Student: The target is a DUF1540 domain-containing protein from Aminipila: MPALQCTVVPCSYNEKGCCCRPSIQVKGQTAHVSTDTACQSFAEKTQNQMISGVQYHSPNQSLSVDCDAHRCVYNKDQKCSAESVAINYGYSGTECSSFKQS

The starting binder is an antibody Fv, numbered sequentially along each chain: VH: QVQLVQSGAEVKKPGASVKVSCKAFGYTFTHGLIHWVRQAPGQGLEWVGWIRPVLDITRYAQKFQGRVTMTRDTSISTAYMELSRLRSDDTAVYYCARPSPETGHGLNSWGQGTMVTVSS VL: DIQMTQSPSSVSASVGDRVTIACQASQYIYDYFNWYQQRPGKAPQLLIYKASSLYSGVPSRFSGSGSGTDFTLTINSLQPEDFATYYCQQTFSMRYTFGGGTKLEIK

Backbone model:
């Protein structure tokens, strides 16, 4: 399971750069570069909408990453095999910044 | 030089729909979001939504949910905003805009705007 | 949605004056915050992103400060071209929202 660093502070599952989900899904089936990918597990943080998944209270430093970005060198049978994964929030929305094309 | 060029002004009757286009130049269209922002005459700026062209993912302001559809055609680097069941208070200038890698979320490039007038 | 409250709604000032415009978010938004200038009949233009970063080509007399819920735009030594409407914006929520605007008029 990759170590995860997530800078998506607006995400409900983000806690101090970690993710409270046991797994995430990265969308990027047509991706050629990292900005073509997205974290599909993103949920918007609001004061009035606490996440109903009580099982997601503990932040994980490592977690399962399911990924459809088949051009990424780390994609092994739709799972990420990288030692670490960075998820960032930038001008394209969320992205997997660890994407590397083979 | 990034440039966003919008379709021309439209006059519509209440209950109709309008589809505004935004053609992008000077950057890779699939990189970054395209936002739509409107401004009624004499009023402030109102965010309508965005589309992520590479993934065809959208997010809309709650008040437009169910009436707005944002699409794109990547082969011609063009984004579209369609607003249905038009009312007189939909009369506004509609802008497309985008951020850059430098600005992150700041909208540094804007189209010229498209005036949509809804009247009987 | 996150509400952005600008104050004042209008301000009258002279060339050379220092003007401060405030914006307050209805919840904590860190530095996911921008300022825009709009001259009459023109599209808005980005002034400041990430609360305090000056966009390329914007004069140094503009500055932004604040984080969390309270943000300020300061214009030192007003110039004739600065008489415009100013909008704040939050981008913490992916449903962006603008403030109501502050119109800066010549005294």

Where do they meet?

Tutor: Mostly on the target's loops. Every structure and binding outcome here comes from computed predictions, with nothing measured. Target Y91 lies against VH H31, P99 and P101, and target Y89 against VH H105, VL Y32 and VL M94. VH R52 hydrogen bonds to the target's backbone, while VH R59 and VL R95 form salt bridges with target E44. We compare each variant with the template, meaning the best design so far.

Student: Is the VH S100F variant worse at binding than the starting template?

Tutor: No, they're predicted to be comparable. Serine and phenylalanine both only graze target Y91 from this CDR-H3 position, so the ring adds little packing. A backbone hydrogen bond between VH L33 and target Y91 is lost. The template stays.

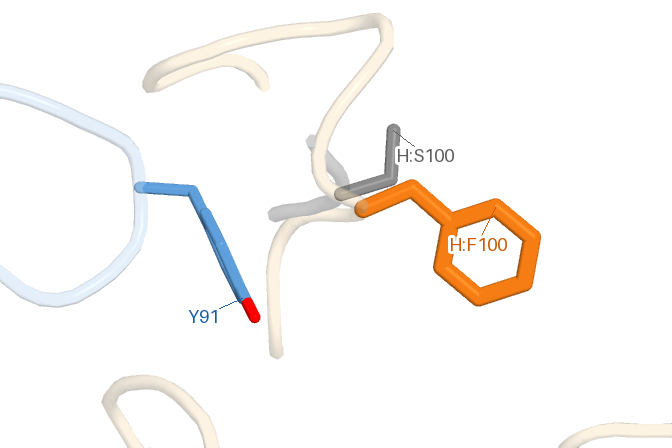
VH S100F beside target Y91, with the old side chain gray, the new one orange and the target's residues blue. Only one of the repeated predictions is pictured each time, with dashes for its possible hydrogen bonds; some don't hold up in repeat predictions, and the text doesn't count them.

Student: Would VH V54R tighten or loosen the grip on the target?

Tutor: Likely neither, by the prediction. Valine in CDR-H2 rests against target D36. Arginine keeps that contact and adds a salt bridge, and VH L55 also reaches D36. The cost of taking water from the charges may cancel the gain. Valine stays.

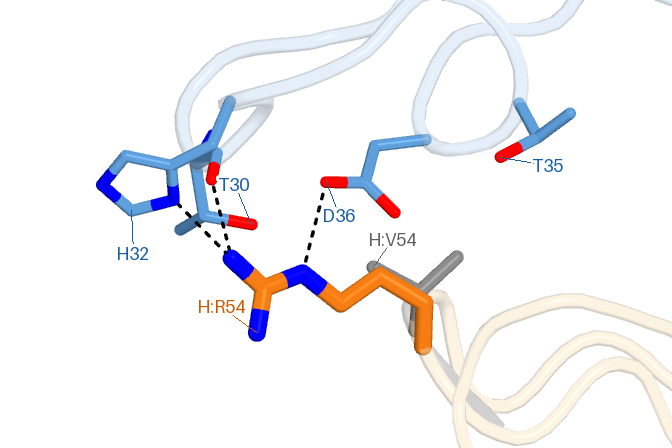
VH V54R with target T30, H32, T35 and D36.

Student: Would VH H105Y help or hurt the interaction?

Tutor: Hurt, and the predicted loss is large. Histidine in CDR-H3 sits against target Y89 and G90. With tyrosine, the complex cannot be modelled reliably, so there are no new contacts to read. The larger ring may not fit so near the target's backbone. Histidine stays.

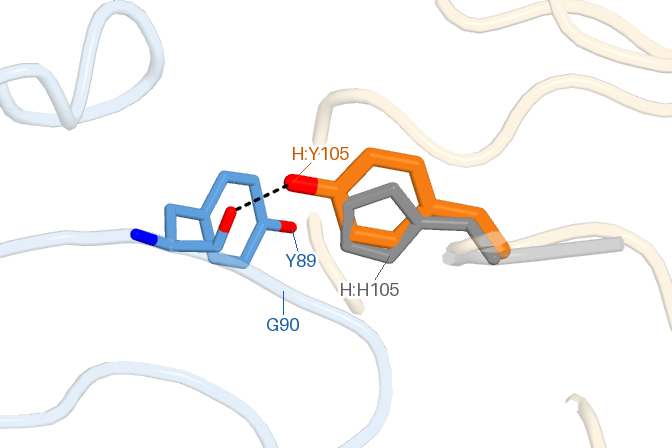
VH H105Y with target Y89 and G90.

Student: Is complex formation favoured or disfavoured by VL F92I?

Tutor: Favoured, in the prediction. Phenylalanine in CDR-L3 touches target V9 and P10, whereas isoleucine keeps only V9. The contacts alone don't explain the gain, though a smaller, branched hydrophobic group may sit more comfortably against this loop. VL F92I joins the template.

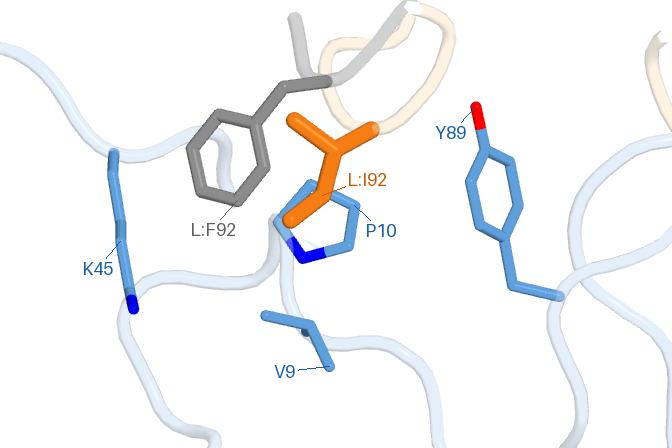
VL F92I with target V9, P10, K45 and Y89.

Student: Does VH V54H bind worse than this new template?

Tutor: No, their computed binding is comparable. Histidine lies against target D36 as valine does and adds a hydrogen bond to target T30. VH H105 also gains one to the backbone of target Y89. As with arginine here, extra polar contacts bring no clear benefit, so valine remains.

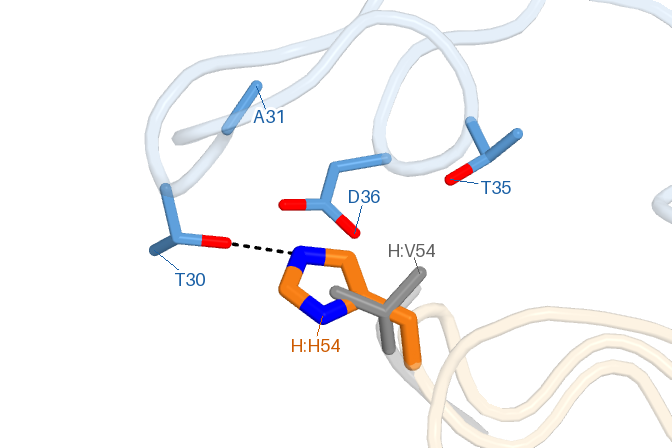
VH V54H with target T30, A31, T35 and D36.

Student: Would VH R52S tighten or loosen the grip?

Tutor: Neither is expected. Arginine in CDR-H2 hydrogen bonds to the backbone of target T35, T37, S92 and T94, and leans on S92. Serine makes no lasting contact, while VH L55 gains one with target A38. Perhaps arginine's bonds only just repay the cost of accommodating it. The template is unchanged.

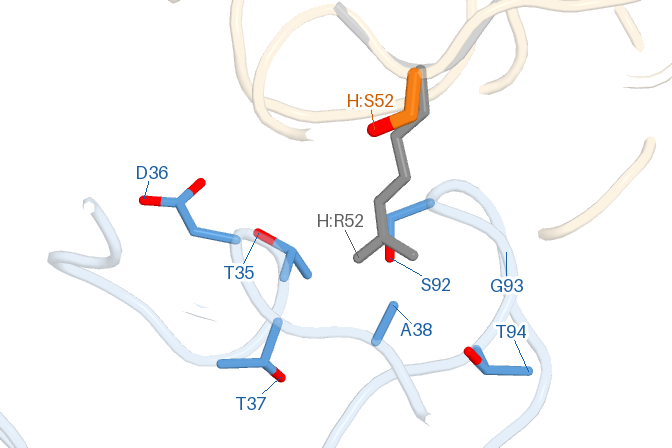
VH R52S with target T35, T37, A38, S92 and T94.

Student: Would VL S93K help or hurt?

Tutor: Hurt, according to the prediction. In this template the CDR-L3 serine only brushes target E44. Lysine brushes target E44, K45 and Y89 without forming a salt bridge. An unpaired positive charge near K45 may be unwelcome, though such faint contacts leave the cause uncertain. Serine stays.

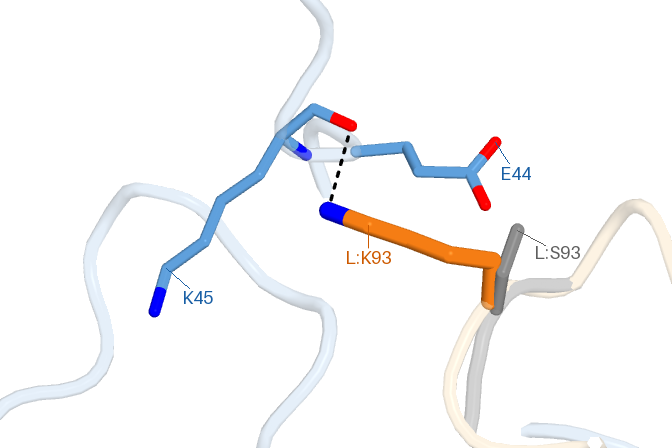
VL S93K with target E44 and K45.

Student: Is complex formation favoured or disfavoured by VH R52Y?

Tutor: Disfavoured, as modelled. Tyrosine still leans on target S92, but of arginine's backbone hydrogen bonds it keeps only that to target T35. VH H31 gains a hydrogen bond to target D36, and VH L55 meets target D36 and A38, without making up the loss. Since serine is tolerated with no bonds, the rigid ring's bulk is the likelier problem. The mutation is dropped.

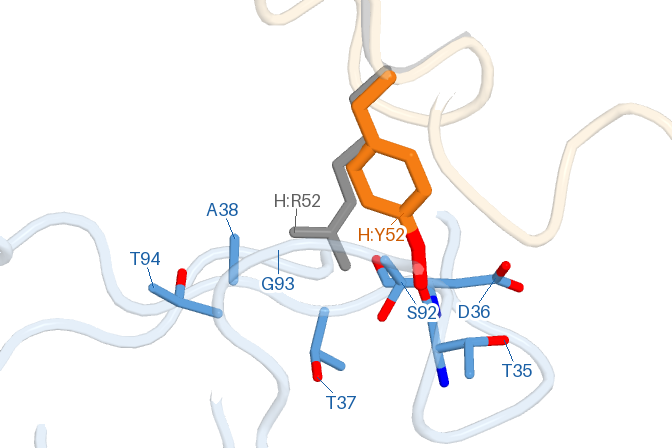
VH R52Y with target T35, D36, T37, A38, S92 and T94.

Student: Is the VH R52K variant worse at binding than the template?

Tutor: No, it's predicted to be better. Lysine keeps the backbone hydrogen bonds to target T35, T37, S92 and T94 while giving up the packing against S92. VH L55 gains contact with target A38, but that also happens with serine and tyrosine. Plausibly, lysine's compact charged tip satisfies the backbone oxygens with less crowding than arginine's. VH R52K joins VL F92I in the template.

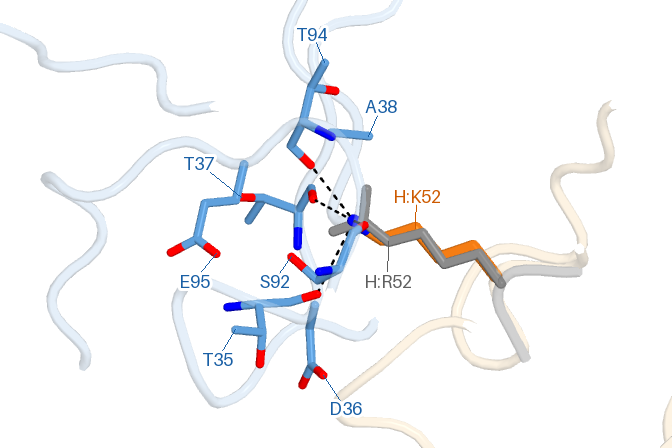
VH R52K with target T35, T37, A38, S92 and T94.

Student: Would VL R95L tighten or loosen the grip?

Tutor: Probably neither, as computed. This CDR-L3 position trades a salt bridge with target E44 for simple packing against it, and VL S93 gains a hydrogen bond to E44. The glutamate seems able to change partners at little cost. Arginine stays.

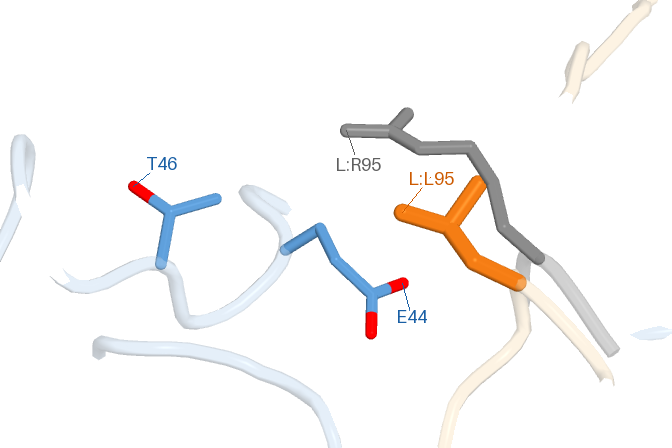
VL R95L with target E44 and T46.

Student: Would VH L55V help or hurt the interaction?

Tutor: Hurt, by a large predicted margin. Leucine in CDR-H2 nestles against target K27, T37 and A38, whereas valine only skims K27, D36 and A38. Valine is shorter and branches nearer the backbone, so it probably cannot fill the same space. New packing between VH K52 and target S92 doesn't compensate. Leucine stays.

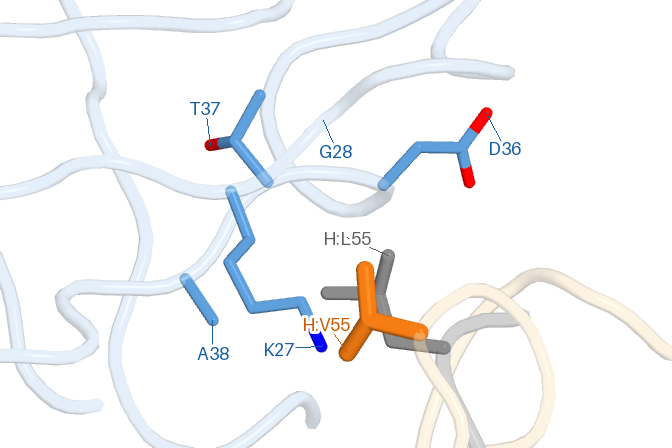
VH L55V with target K27, D36, T37 and A38.

Student: Is complex formation favoured or disfavoured by VL S93T?

Tutor: Neither; predicted formation is about the same. Serine has only glancing contact with target P10, E44 and Y89, while threonine makes a hydrogen bond through its backbone to Y89. Together with the lysine trial, this suggests that small, neutral side chains suit the spot. Serine remains.

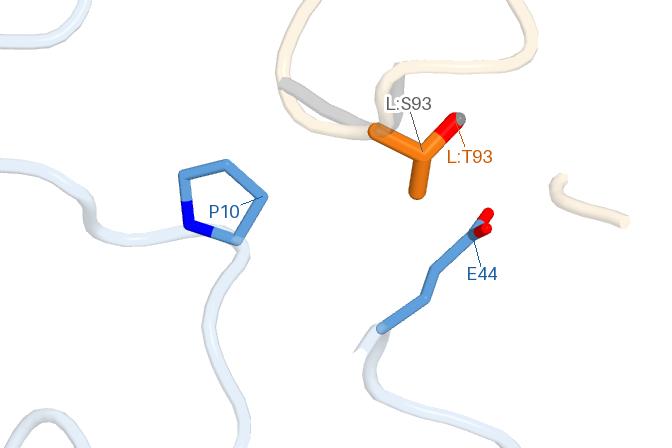
VL S93T with target P10 and E44.

Student: Does VL Y96R bind worse than the template?

Tutor: No, its modelled binding is better. Tyrosine in CDR-L3 hardly reaches target Y89, whereas arginine hydrogen bonds to it. Contacts around target E44 also shift: VL S93 gains a hydrogen bond, VL M94 gains packing and a backbone hydrogen bond, and VL R95 loses its salt bridge. The long, flexible donor may help the whole loop settle. VL Y96R is carried forward.

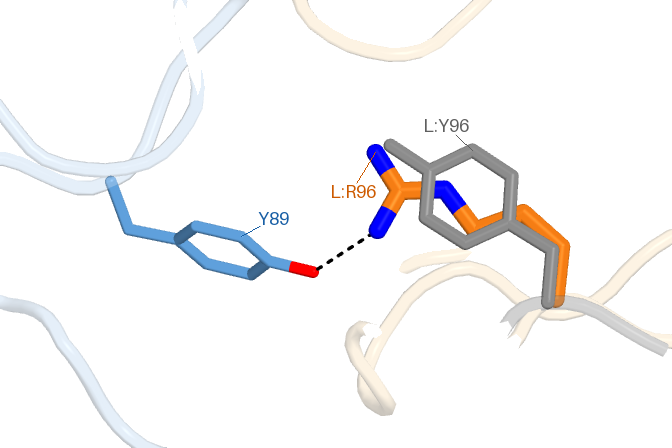
VL Y96R with target Y89.

Student: Would VH H31V tighten or loosen the grip?

Tutor: Neither, going by the prediction. Histidine in CDR-H1 touches target V33 and makes a backbone hydrogen bond to target Y91. Valine instead packs against Y91. VH L33 loses its backbone bond to Y91, while VH K52 gains packing against target S92. These exchanges appear to balance, and histidine stays.

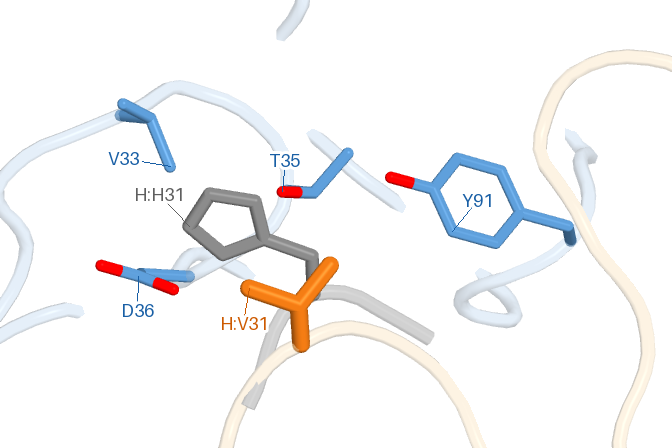
VH H31V with target V33, T35, D36 and Y91.

Student: Would VL Y32A help or hurt?

Tutor: It is expected to hurt. Tyrosine in CDR-L1 lies against target Y89, and alanine holds no stable contact with the target. A methyl group is presumably too short to replace the ring's packing. Tyrosine stays.

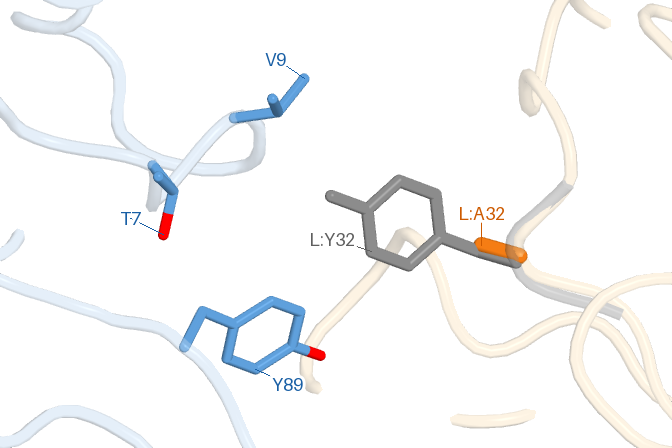
VL Y32A with target T7, V9 and Y89.

Student: Which design ranks best overall?

Tutor: The one carrying VH R52K, VL F92I and VL Y96R. Its predicted binding is far better than the start's, and its interface is modelled with confidence. Its sequence is: VH: QVQLVQSGAEVKKPGASVKVSCKAFGYTFTHGLIHWVRQAPGQGLEWVGWIKPVLDITRYAQKFQGRVTMTRDTSISTAYMELSRLRSDDTAVYYCARPSPETGHGLNSWGQGTMVTVSS VL: DIQMTQSPSSVSASVGDRVTIACQASQYIYDYFNWYQQRPGKAPQLLIYKASSLYSGVPSRFSGSGSGTDFTLTINSLQPEDFATYYCQQTISMRRTFGGGTKLEIK

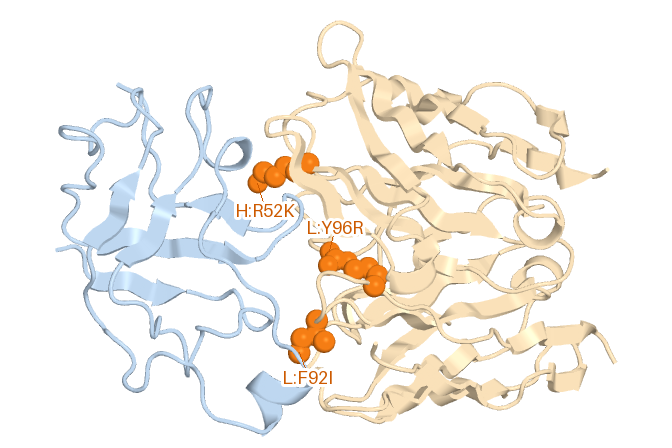
The whole final complex, with the target pale blue, the binder pale orange and the side chains that differ from the start as orange spheres.

Student: So what does this target want from a binder?

Tutor: The predictions favour enclosing target Y89 and Y91. Around Y89 they favour histidine at VH 105, an aromatic ring at VL 32 and a hydrogen-bonding arginine at VL 96. Y91 is held by VH P99 and P101 and by backbone bonds from VH H31, L33 and G104.

Elsewhere they favour lysine at VH 52 facing the target's backbone, leucine's reach at VH 55 against target K27, T37 and A38, and isoleucine at VL 92 against target V9. Target E44 is met by VH R59, VL M94 and a small polar residue at VL 93.

VH 31, 54 and 100 and VL 95 tolerate the mutations tried without clear gain. The predictions weigh most heavily against tyrosine at VH 105 and the shorter valine at VH 55, and also against a bulky ring at VH 52, lysine at VL 93 and removing the ring at VL 32.